# Pairing with a strand edge of a polymer-forming cytoskeletal protein

An exposed β-strand poses a chemical problem: its backbone groups can already hydrogen-bond with water, so a binder must replace those bonds while accommodating both oily and charged side chains nearby. Here the strand belongs to a polymer-forming cytoskeletal protein from Steroidobacteraceae.

Target sequence: MSNPYDTASERMSILPPTLRFKGELSADEDLLIQGQIEGTIKHTQRVTVGKEGKVKASITAQTIKVEGTVEGDLHAERSVYVEESGNLRGNIHAPSVCLVEGSKFNGAVDMDSKKSAQLRGKTGT

Starting minibinder, 65 residues: SIDLPPRLIIRPYYDDDIPPADLYVYEIDGKIIIELYFKGEKYVYEIPLDDPNYVETILKEHGLQ

A model of the two together, with the target as the first chain:
């Protein structure tokens, strides 16, 4: 048994590639966006913009993974990953940012100062 | 209205000429129940849990996509 939490499977909402809307999207579960969304995405868990996804929005979540196209600002409490197929134009606000080789990113990264200050251990705050 | 929190809330909107719509998605008894509030009306849908296109279908039905 490699994961003691398998019986509490993560819920996931999938927004398919043909879905298009402008507006607000709010969820309290993992979200995979394969469609075209413009506006604001507010989430408390993980958001993935899939390879077919085209998002022009501000996104707030725990973790944000970009495999498709995103234009807007990303605010993540834990991390942002821009995968090899990802294309992000906008600013990243997160304590941890990973830009995978092959990814495209145009914007600024504002990492938590606490994270920057702990180069030699947990001495900052 | 339904007494449990929705798993997904979608508020599609456009320019001033199109009124806003509120779409609340719930999971009840292995089915997806959707409440759409649009133009002062409430529409209720019951959809199999494994239908990946339920949001798109409803939005298209009301001319919102």

All structures and outcomes here are computed, so they are plausible but untested by experiment. Each step changes the binder and is compared with the baseline, the best design up to that point.

## The paired strand and its flanks

What does R11N/D15Q do? Binder Arg11 pairs backbone to backbone with target Glu24, while Asp15 grazes target Lys22. Computed binding goes down, and no reliable pose emerges. Asparagine's poor fit to strands may contribute.

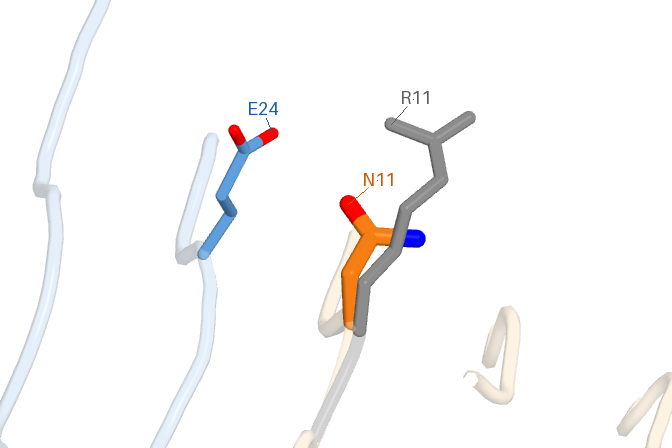
R11N beside target Glu24, with the old side chain gray, the new one orange and the target blue. The close-ups each come from a single predicted structure, whose polar contacts are dashed; some don't hold up in repeat predictions, and the text doesn't count them.

How does Y13N/Q65F fare? Binder Tyr13 pairs with target Lys22 and rests against it and Gly23; binder Gln65 hydrogen-bonds to the target backbone at Thr18 and Arg20. Computed binding holds steady, and the baseline stays. Asn13 keeps the pairing, Phe65 touches target Arg20, and binder Tyr14 reaches target Lys22, perhaps offsetting the lost contacts.

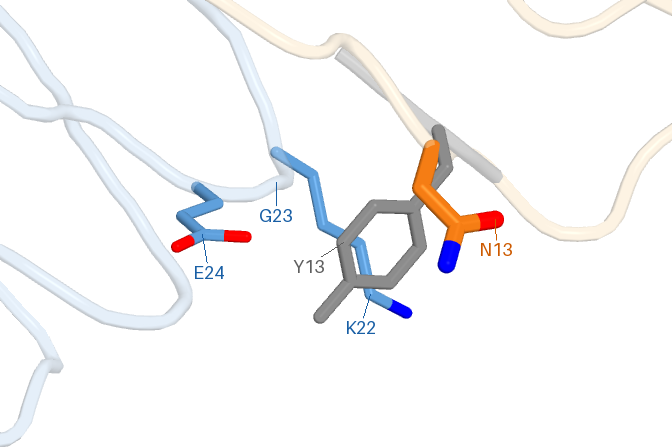
Y13N near target Lys22, Gly23 and Glu24.

What follows from I10L/D17N? Binder Ile10 lies against target Phe21 and Leu25, while Asp17, in a loop, has no lasting partner. The variant is predicted to bind more tightly and becomes the baseline. Leu10 touches the same hydrophobic pair and Asn17 stays free, so neither clearly explains the gain.

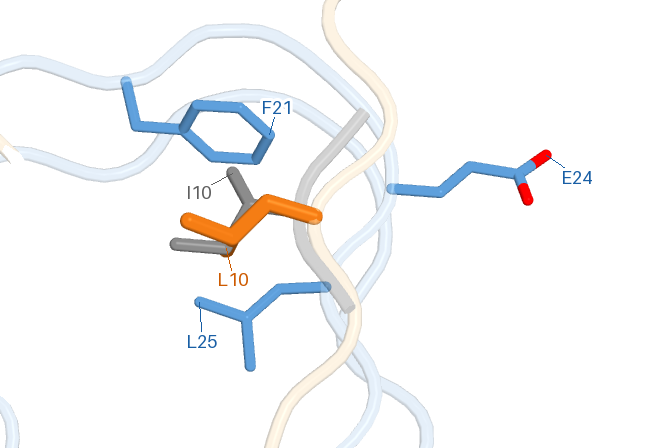
I10L near target Phe21, Glu24 and Leu25.

What about I9Y/E56F? Binder Ile9 pairs with target Ser26; Glu56, on the binder's helix, hydrogen-bonds to target Thr18 and touches Leu19. Predicted binding is similar, and neither change is kept. Tyr9 preserves the pairing, while Phe56 loses the hydrogen bond but still covers target Leu19, which may compensate.

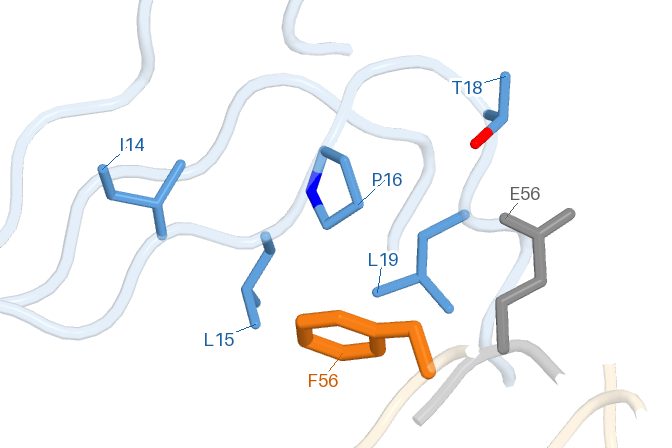
E56F near target Pro16, Thr18 and Leu19.

Does I9L/R11K make a difference? The old residues pair with the backbone of target Ser26 and Glu24. This variant underperforms in silico and has no dependable pose. Lysine retains the positive charge, so charge alone seems insufficient, though losing isoleucine's strand-favoring branch could also matter.

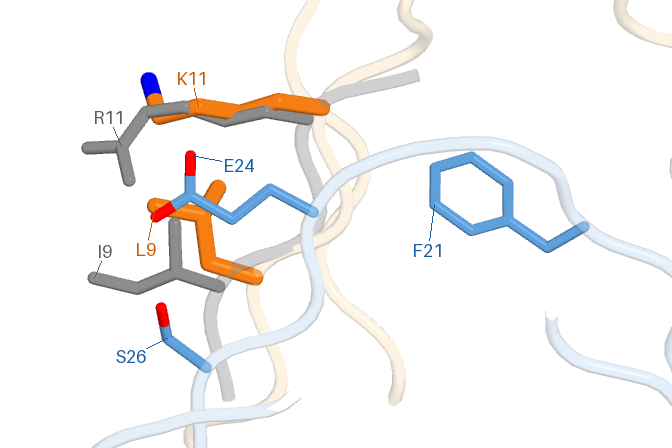
I9L/R11K near target Phe21, Glu24 and Ser26.

And I9V/L10I? Binder Ile9 pairs with target Ser26, and Leu10 covers target Phe21 and Leu25. Computed binding is about level, leaving the baseline in place. Both new residues keep those contacts, suggesting that position 10 accepts either isomer.

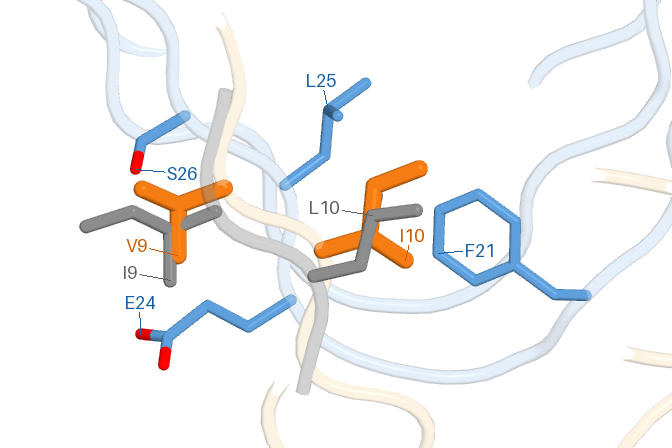
I9V/L10I near target Phe21, Leu25 and Ser26.

## Around target Glu29 and the binder's loops

What happens with R7S/D29L? Binder Arg7 forms a salt bridge with target Glu29, despite lying near the target's own Arg11; binder Asp29 has no steady contact. The design is predicted to bind more weakly. Ser7 only skims the target, and binder Glu56 loses its contacts too. The missing salt bridge is a plausible cause.

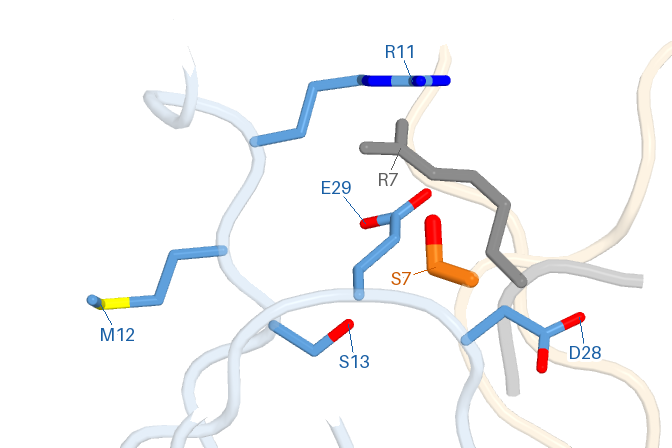
R7S near target Arg11, Ser13, Asp28 and Glu29.

How does L4M/Y14N compare? Neither binder Leu4, in a loop, nor Tyr14, on the paired strand, consistently touches the target. Computed binding goes up, and both changes carry forward. The new residues make no steady contact either, leaving the gain unexplained.

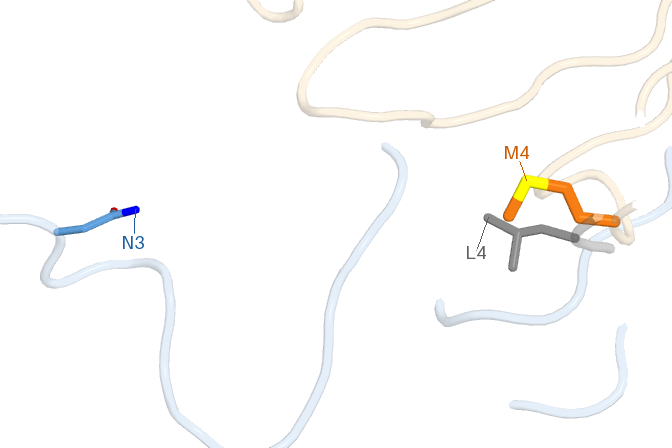
L4M near target Asn3.

What comes of R7G/P12L? Binder Arg7 bonds with target Glu29 and Ser13, and Pro12 rests on target Phe21. The pair underperforms in silico. Leu12 still meets target Phe21, and Gly7 makes a backbone bond to target Asp28. That bond may not repay the lost salt bridge and glycine's added flexibility.

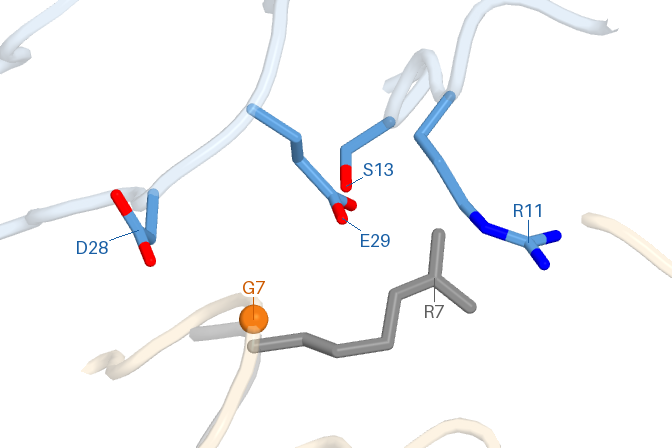
R7G near target Arg11, Ser13, Asp28 and Glu29.

What is the effect of P20V/I47Y? Binder Pro20, in a loop, and Ile47, in the fourth strand, lack steady target contacts. Computed binding goes up sharply, giving a new baseline. Neither replacement engages the target, but binder Arg7 gains a backbone bond to target Asp28, while binder Arg11 leans on target Glu24 and Tyr13 hydrogen-bonds to it. An indirect effect on how the strand sits is possible.

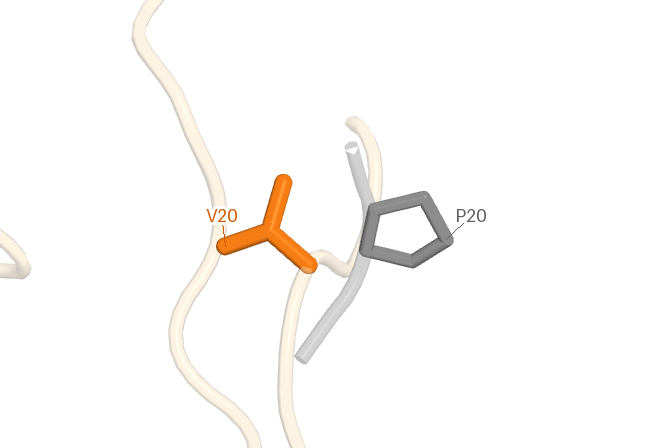
P20V, with no target residue close enough to draw.

## The two faces of the target strand

Where does L8I/Y13N lead? Binder Leu8 touches target Leu25 and Ala27, and Tyr13 lies along target Lys22 through Glu24. The variant is predicted to bind far more weakly. Ile8 loses target Ala27; Asn13 stays paired but loses target Glu24. Y13N was tolerated earlier, so either isoleucine fits poorly or tyrosine matters more in this baseline.

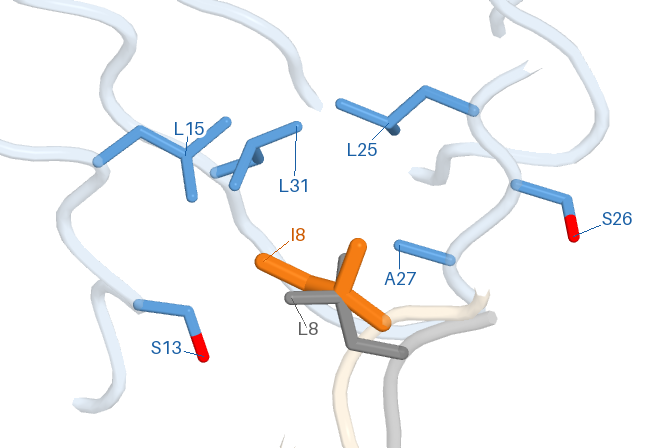
L8I near target Leu15, Leu25, Ala27 and Leu31.

How does R11L/E56W perform? Binder Arg11 pairs with and leans on target Glu24, while Glu56 hydrogen-bonds to target Thr18. Computed binding goes down. Both replacements keep their packing, but that hydrogen bond disappears, as does the one from binder Tyr13 to target Glu24. Oily bulk seems a poor substitute beside these polar groups.

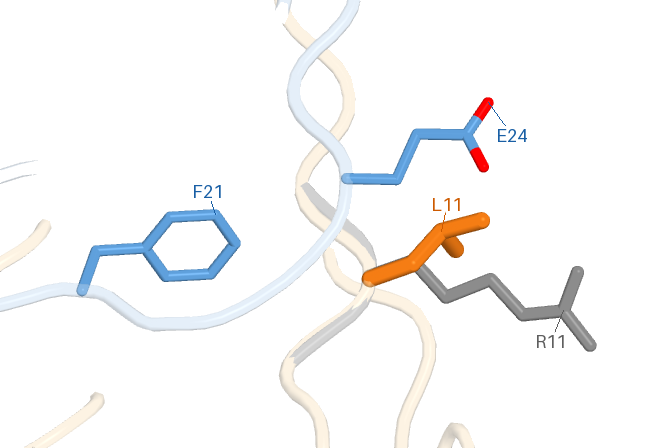
R11L near target Phe21 and Glu24.

What does R7N/L8A bring? Binder Arg7 holds target Glu29, and Leu8 covers target Leu25 and Ala27. The design underperforms in silico by a wide margin. Asn7 hydrogen-bonds to target Ser13 and Glu29, Ala8 scarcely reaches the surface, and the binder shifts. Losing charge and hydrophobic bulk together probably loosens this end of the strand.

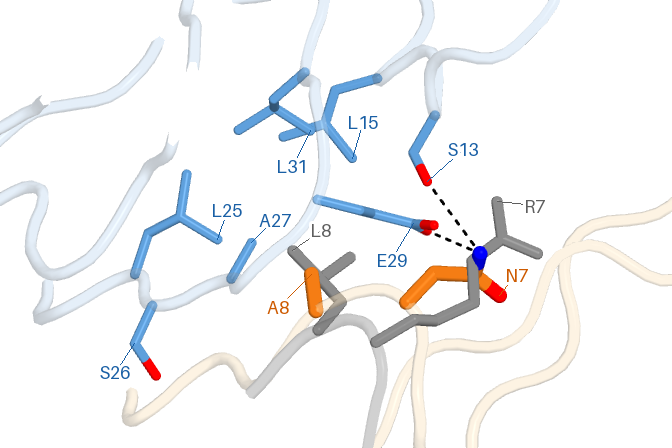
R7N/L8A near target Ser13, Leu25, Ala27 and Glu29.

What of R11T/Q65Y? Binder Arg11 lies against target Glu24, and Gln65 bonds to the backbone of target Arg20. Predicted binding weakens. Thr11 keeps the pairing but loses the packing, while Tyr65 contacts target Thr18, Leu19 and Arg20. Threonine suits strands, so arginine's reach or charge may be what is missed.

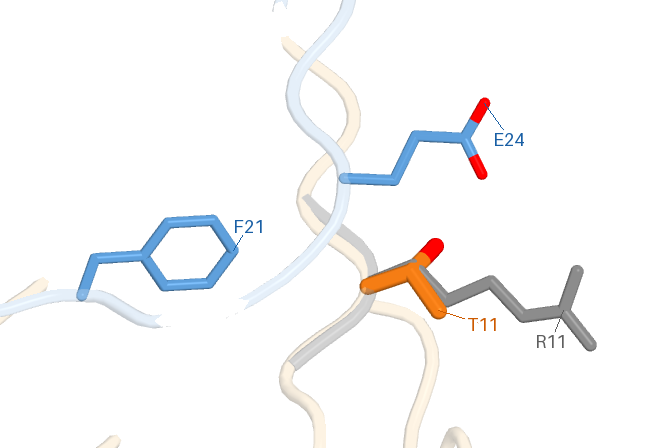
R11T near target Phe21 and Glu24.

Does I9T/D15E alter the picture? Binder Ile9 pairs with target Ser26, and Asp15 brushes target Lys22. Computed binding is essentially unchanged, so the baseline stands. Both contacts persist, consistent with position 9 working mainly through its backbone.

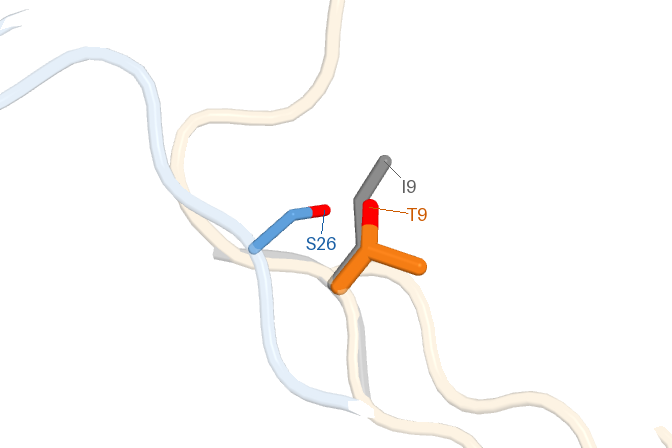
I9T beside target Ser26.

How does L8M/P52V turn out? Binder Leu8 sits on target Leu25 and Ala27, while Pro52, in a loop, only grazes target Pro16. This step outperforms the baseline in silico and replaces it. Met8 keeps both contacts and adds target Ser13 and Leu15, and Val52 settles against target Ile14. Either change could help by burying more nonpolar surface.

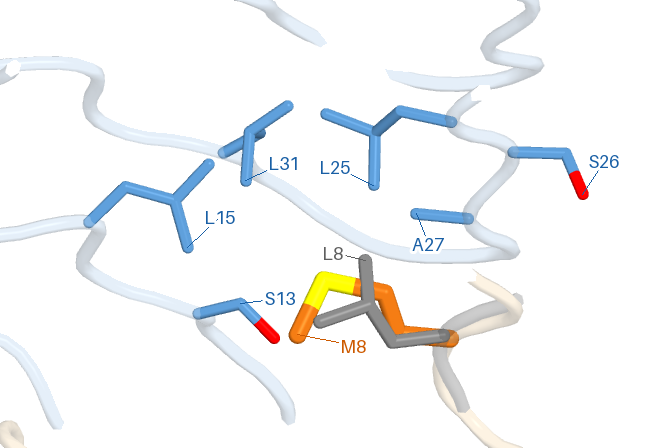
L8M near target Ser13, Leu15, Leu25 and Ala27.

What results from M4L/F38Y? Neither binder Met4 nor Phe38, in the third strand, has a stable target contact. Computed binding stays about the same, and neither change is kept. The replacements also sit outside the interface, suggesting that methionine is not essential at position 4.

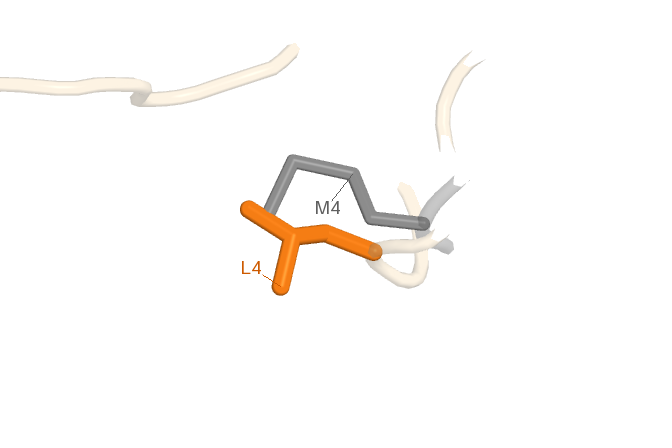
M4L, with no target residue near enough to show.

## The whole interface

The best design carries L4M/L8M/I10L/Y14N/D17N/P20V/I47Y/P52V and is predicted to bind far more tightly than the start.

Its sequence: SIDMPPRMILRPYNDDNIPVADLYVYEIDGKIIIELYFKGEKYVYEYPLDDVNYVETILKEHGLQ

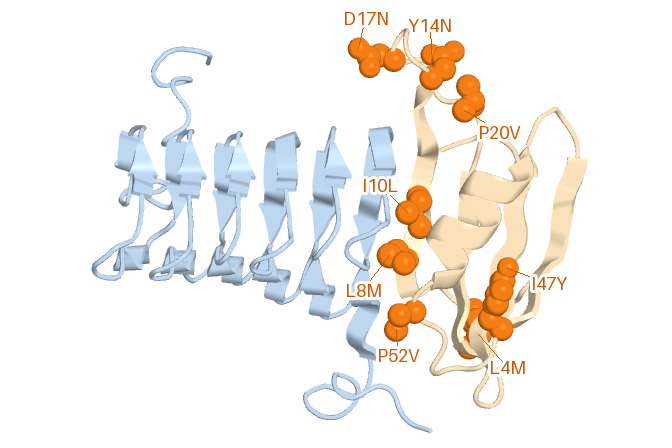
The final complex, with the target pale blue, the binder pale orange and side chains that differ from the start as orange spheres.

The predictions favor a binder strand, positions 7 to 13, paired with the backbone of target Lys22, Glu24, Ser26 and Asp28. Its hydrophobic side works best with a long, flexible residue such as methionine at 8, leucine or isoleucine at 10, and proline retained at 12, together covering target Leu15, Phe21, Leu25 and Ala27. On the polar side, the models prefer binder Arg7 for target Glu29, and binder Arg11 and Tyr13 for target Glu24. Position 9 tolerates valine, threonine or tyrosine.

Beside the strand, binder Val52 and Val55 supply nonpolar contacts to target Ile14 and Leu19, while binder Asn17 and Glu56 hydrogen-bond to target Lys22 and Thr18. Binder Val20 and Tyr47 are worth keeping together despite lying outside the interface.

Because changes come in pairs, individual roles remain inferences. Still, the predictions argue against replacing either strand arginine, even with lysine at 11, and against a tiny or β-branched side chain at position 8.